# Tuning an antibody against a DUF2795 protein

The target is a DUF2795 domain-containing protein, and the sequence here may cover just one domain of it. The binder, an antibody Fv, sits on a site where strands, loops and a helical stretch meet.

Target: MTREVKLNELTALLETATYPLSVETARAEFDDVRLVYADGSEPLATLLTRVNDEQFSSPDEAQSSIYSTIPVEGVGEPGQSEGEG

Starting antibody: VH: QVQLQQSGPRLVRPSQTLSLTCAISGDSISSLLILWSWIRQSPSRGLEWLGRTYLGRRWSNDYAVSVKSRITVNPDTSRNQFTLQLNSVTPEDTALYYCARSSLLLGEEPGGGFAYWGQGTLVTVSS VL: QSALTQPASVSGSPGQSITISCTGTSSDVEKIKYVNWYQQHPDKAPKVLLYEDSERPSGVSSRFSGSKSGNTASLTISGLQAEDQADYHCSSFLEGGQRVFGGGTKLTVL

Antibody residues carry H: for heavy chain or L: for light chain, target residues have no prefix, and numbering is sequential along each chain. At the start, CDR-H3 lies against Lys6 to Asn8 and Val36 to Ala38, CDR-H1 meets Leu7 and Tyr67, and CDR-H2 and CDR-L3 both reach Asp39. Every structure and binding effect here is computed, not measured.

1. L:Phe93Tyr, in CDR-L3, is expected to enhance affinity. Both rings rest against Ala38 and Asp39, so the contacts leave the gain unexplained, though a hydroxyl may suit the polar surroundings of an aspartate. This candidate becomes the working design, the best so far and the basis for the next comparison.

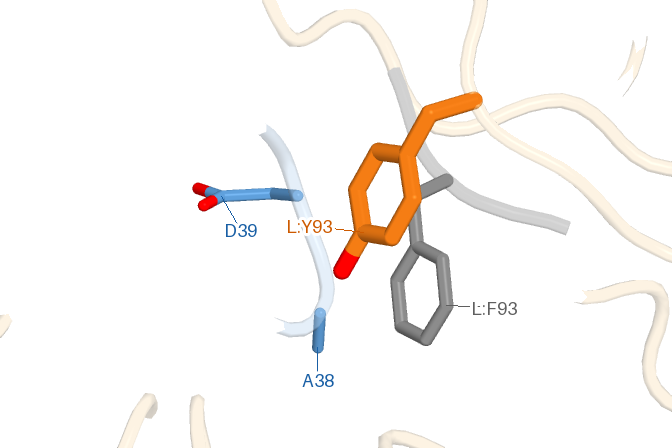
L:Phe93Tyr beside Ala38 and Asp39, with the old side chain gray, the new one orange and target residues blue. These views use one predicted model apiece and draw its polar contacts as dashes; the text counts only contacts that most of the models share.

2. With H:Leu33Ile in CDR-H1 and L:Gly96Ser in CDR-L3, predicted affinity rises. Isoleucine keeps leucine's hydrophobic contacts with Leu7 and Tyr67, while serine grazes Ser81 where glycine had no lasting partner. The antibody shifts, bringing H:Leu32 against Tyr67 and H:Leu104 against Ile70. That extra packing may help, but neither substitution can be credited alone. Both are kept.

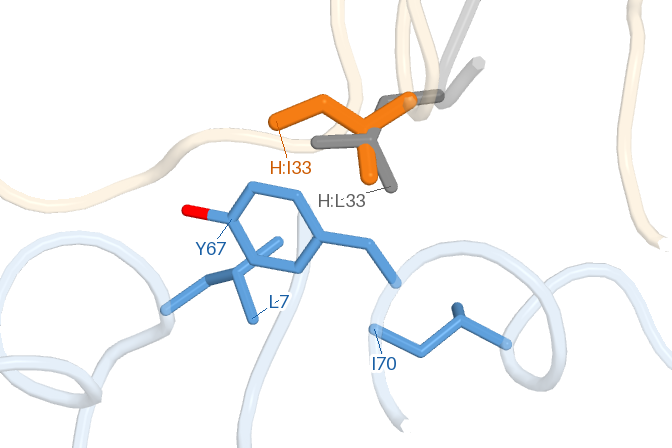
H:Leu33Ile with Leu7, Tyr67 and Ile70.

3. H:Gly112Trp, in CDR-H3, scores below the working design. Glycine only brushes Ala38, whereas tryptophan presses against it, and H:Leu104 gains contact with Asp39 as the pose moves. The large ring may cost more in fit than it returns in packing. Glycine stays.

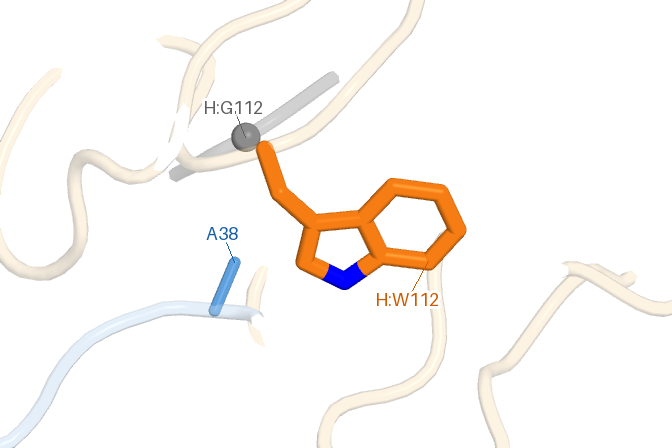
H:Gly112Trp next to Ala38.

4. Predicted affinity falls sharply with H:Gly56Arg in CDR-H2. A faint touch on Ser68 becomes firm contact, and arginine hydrogen bonds to the Ile70 backbone. As the antibody resettles, H:Tyr54 trades Pro71 for Val72 and H:Arg58 pairs with Glu82, but H:Arg57 loses its backbone hydrogen bond with Ser68. Glycine, which is retained, may be what lets this loop sit properly against the helix.

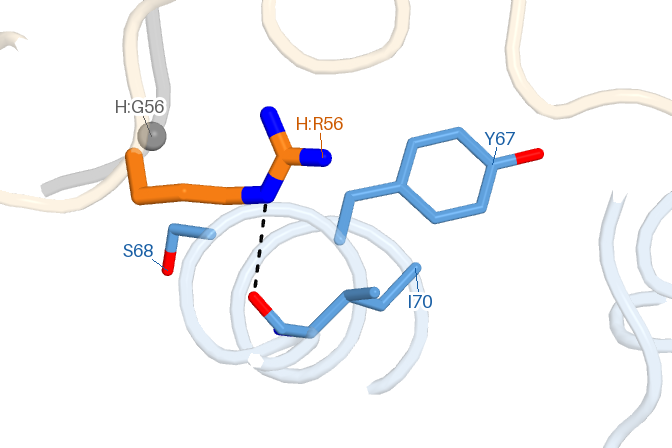
H:Gly56Arg alongside Tyr67, Ser68 and Ile70.

5. Together, H:Leu32Asp in CDR-H1 and H:Arg52Lys in CDR-H2 are expected to reduce affinity. In a shifted pose, aspartate keeps leucine's contact with Tyr67 but not with Ser68, and lysine preserves the salt bridge to Asp39. A charge may suit the aromatic ring less than leucine does, but the effects cannot be separated. Neither is adopted.

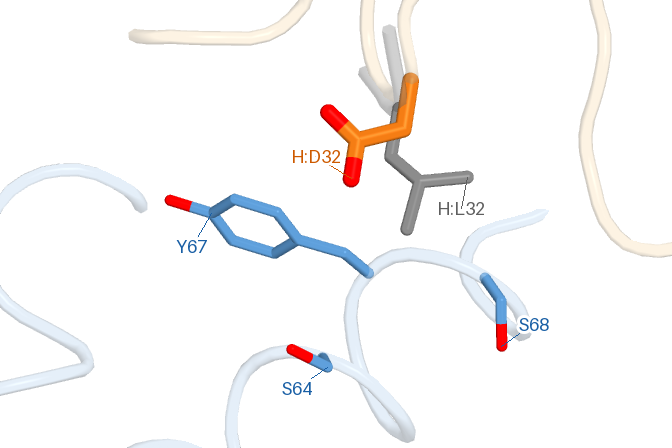
H:Leu32Asp near Ser64, Tyr67 and Ser68.

6. L:Gly97Arg, in CDR-L3, scores above the working design and is carried forward. Arginine lies against Asp39, which glycine hardly reached, and its positive charge plausibly complements that acid. The pose also adjusts so that H:Arg57 hydrogen bonds to Asn52 and H:Leu104 meets Asp39, so the benefit may be spread across the interface.

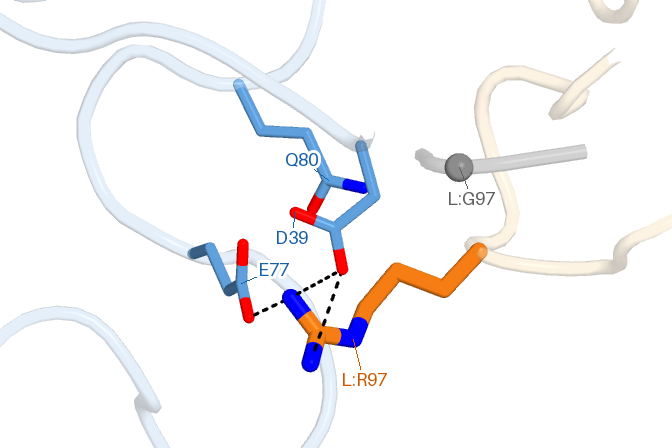
L:Gly97Arg with Asp39, Glu77 and Gln80.

7. H:Glu108Leu, in CDR-H3, leaves predicted affinity about level. Either side chain rests on Asn8, suggesting that this contact does not depend on charge. A shift brings H:Trp59 onto Gly83 without evident benefit, and glutamate remains.

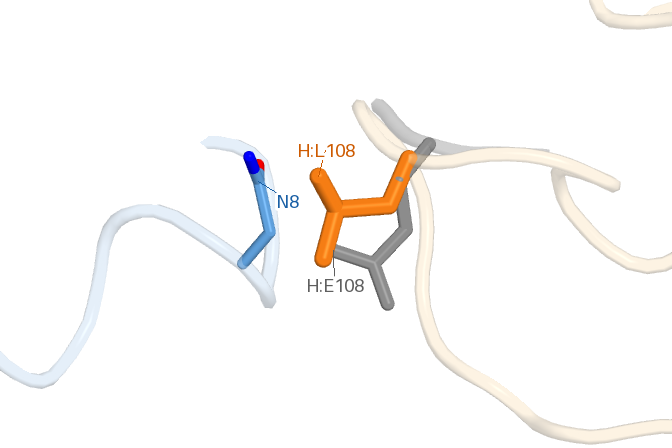
H:Glu108Leu beside Asn8.

8. H:Arg52Gly is expected to reduce affinity greatly. The salt bridge from CDR-H2 to Asp39 disappears, and glycine offers no stable contact in its place. In the altered pose, the framework acid H:Asp62 approaches Asp39, H:Arg57 loses its bond to Asn52, and H:Leu104 leaves Tyr37. The damage probably extends beyond the missing charge pair. Arginine stays.

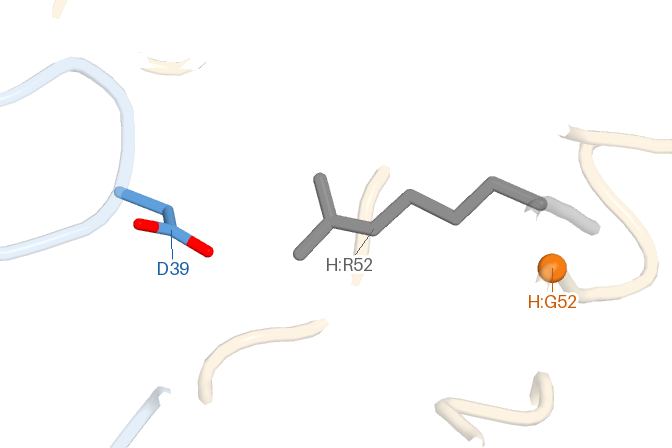
H:Arg52Gly and the target's Asp39.

9. The candidate with H:Arg58Lys, in CDR-H2, scores roughly even with the working design. Lysine reaches Glu82 where arginine had no consistent partner, but the pose moves and H:Arg57 gives up its hydrogen bond to Asn52. Gain and loss may cancel, and the substitution is set aside.

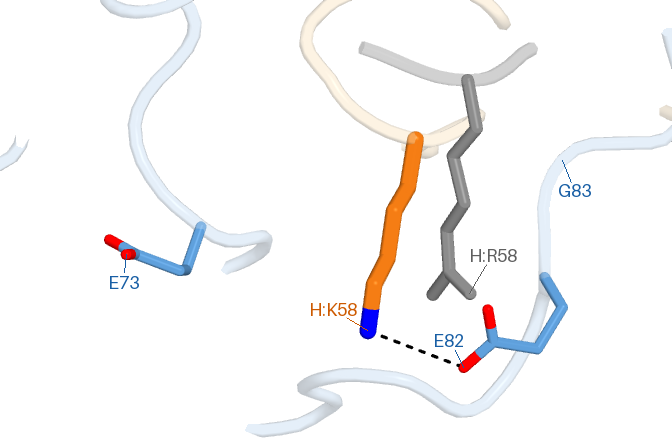
H:Arg58Lys among Glu73, Glu82 and Gly83.

10. With H:Arg52Glu, predicted affinity falls. The pose shifts, and glutamate, sharing the charge of Asp39, loses the salt bridge without finding another partner. Yet the drop is smaller than with glycine, so charge alone cannot explain this position; having a side chain may help support the nearby loops. Arginine is again retained.

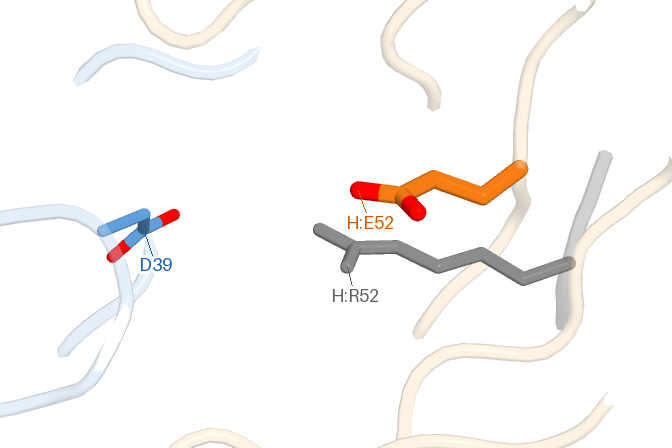
H:Arg52Glu shown with Asp39.

11. H:Arg57Leu, in CDR-H2, makes little difference to predicted affinity. Hydrogen bonds to Asn52 and the Arg50 backbone go, but so does a likely repulsion from Arg50's positive charge. In the adjusted pose, leucine leans on Ser68 and keeps the backbone hydrogen bond to it, which needs no side-chain atoms. The working design is unchanged.

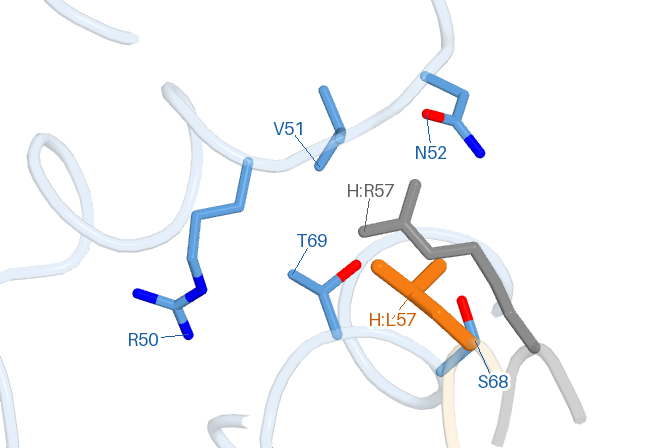
H:Arg57Leu with Arg50, Asn52, Ser68 and Thr69.

12. H:Ser60Lys, also in CDR-H2, scores about the same as the working design. Serine has no regular contact with the target, while lysine forms a salt bridge with Glu73. The attraction may only just repay the cost of drawing both charges away from water. Serine stays.

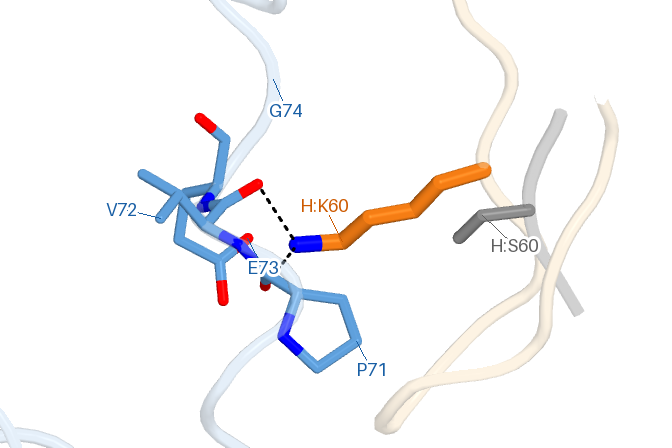
H:Ser60Lys beside the stretch from Pro71 to Gly74.

13. Combining H:Gly56Trp in CDR-H2 with H:Leu106Glu in CDR-H3 makes predicted affinity fall steeply. Beforehand, glycine skims Ser68 and Pro71, while leucine nestles among Lys6, Val36, Tyr37 and Ala38 and shares a backbone hydrogen bond with Asn8. The candidate cannot be placed reliably on the target, so its contacts are unknown. Bulk at H:56, charge in a largely nonpolar niche, or both could be responsible. Both substitutions are dropped.

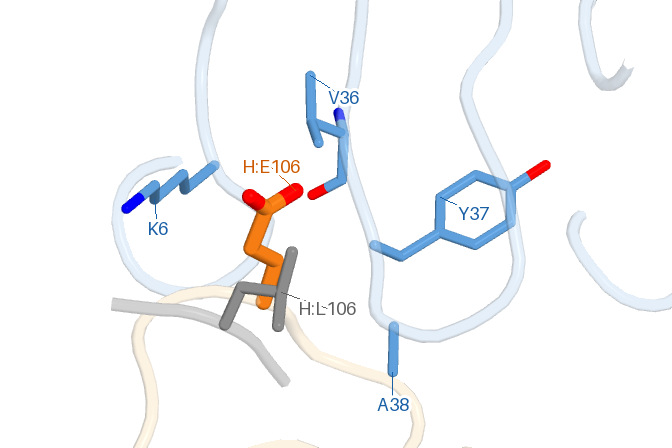
H:Leu106Glu laid onto the earlier design's pose, with Lys6, Val36, Tyr37 and Ala38.

14. H:Tyr54Leu, in CDR-H2, is expected to enhance affinity and joins the working design. Leucine covers Pro71 as tyrosine did, but the antibody repositions and H:Arg58 forms a salt bridge with Glu84. Several interactions go: H:Arg52's bridge to Asp39, H:Arg57's hydrogen bond to Asn52 and L:Tyr34's contact with Val36. The smaller side chain may allow a better overall seating, in which Asp39 pairs with L:Arg97.

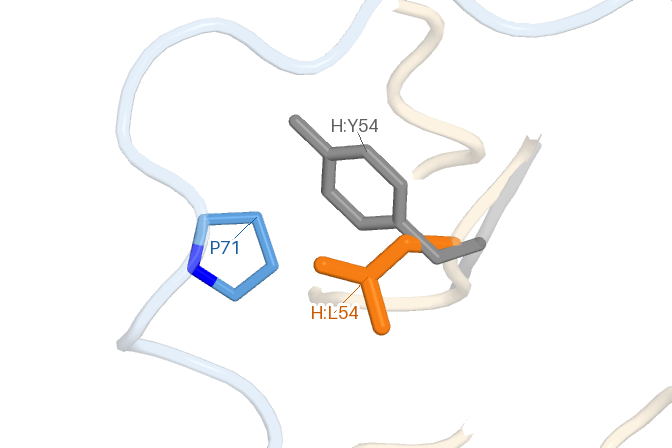
H:Tyr54Leu at Pro71, with the old binder laid onto the new pose.

15. H:Leu54Phe in CDR-H2 plus H:Gly112Val in CDR-H3 scores far below the working design. Phenylalanine stays on Pro71, and valine bears on Ala38 more than glycine did. The pose changes, restoring H:Arg52's bridge to Asp39 and setting L:Tyr34 against Ala38. However, the bridges from H:Arg58 to Glu84 and L:Arg97 to Asp39 break, and H:Arg57 leaves Asn52. Added bulk at either position could be the cause, and neither substitution is kept.

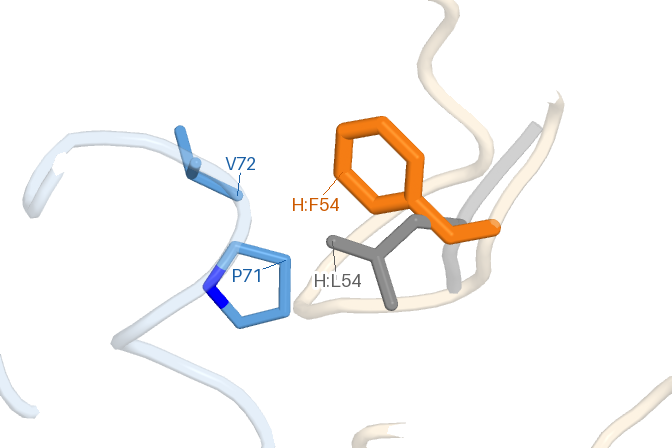
H:Leu54Phe near Pro71 and Val72, with the old binder laid onto the new pose.

16. Predicted affinity falls with H:Leu106Phe in CDR-H3. The ring still contacts Lys6, Val36, Tyr37 and Ala38, but the backbone hydrogen bond with Asn8 is lost, as is H:Arg58's bridge to Glu84. This niche seems to select for shape as well as hydrophobicity, and leucine stays.

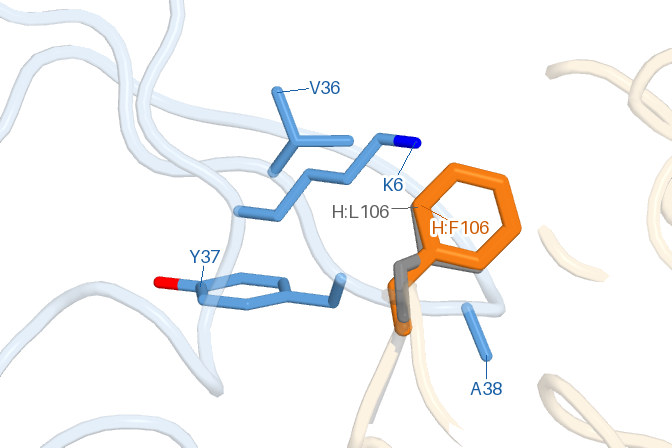
H:Leu106Phe among Lys6, Val36, Tyr37 and Ala38.

The best design overall is candidate 14, whose predicted affinity is far above the starting antibody's and whose interface is modelled with confidence. It carries H:Leu33Ile, H:Tyr54Leu, L:Phe93Tyr, L:Gly96Ser and L:Gly97Arg.

Final antibody: VH: QVQLQQSGPRLVRPSQTLSLTCAISGDSISSLIILWSWIRQSPSRGLEWLGRTLLGRRWSNDYAVSVKSRITVNPDTSRNQFTLQLNSVTPEDTALYYCARSSLLLGEEPGGGFAYWGQGTLVTVSS VL: QSALTQPASVSGSPGQSITISCTGTSSDVEKIKYVNWYQQHPDKAPKVLLYEDSERPSGVSSRFSGSKSGNTASLTISGLQAEDQADYHCSSYLESRQRVFGGGTKLTVL

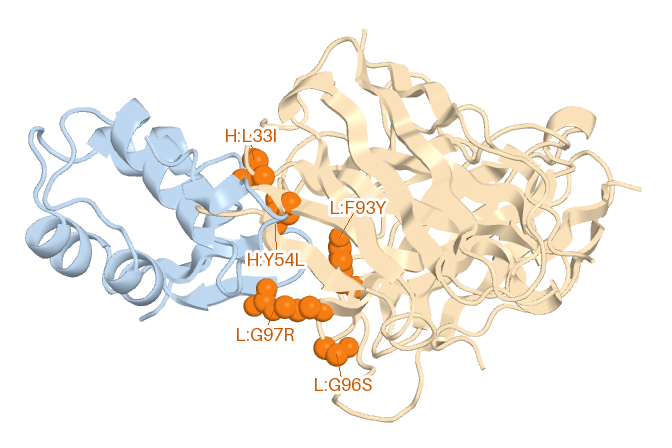
The final complex, with the target pale blue, the binder pale orange and side chains that differ from the start as orange spheres.

Against this target, the predictions favor medium-sized aliphatic side chains at the main packing sites. H:Leu104, H:Leu105 and H:Leu106 cover the segments around Leu7 and Tyr37, backed by main-chain hydrogen bonds to Ala38 and Asn8. H:Leu32 and H:Ile33 meet Tyr67, and leucine is preferred to tyrosine at H:54, over Pro71.

Around that core, they favor tyrosine at L:93 and arginine at L:97 beside Asp39, with further charge pairs linking H:Arg58 to Glu84 and L:Glu52 to Lys6. Arginine is the safest choice at H:52, although its replacements all come before the final pose, which lacks its salt bridge. H:57 and H:108 each tolerate leucine.

The predictions argue against large side chains in place of H:Gly56 or H:Gly112, phenylalanine at H:106, and glycine or glutamate at H:52. A new contact alone is no guarantee of higher predicted affinity, so each substitution is best judged by what happens across the whole interface.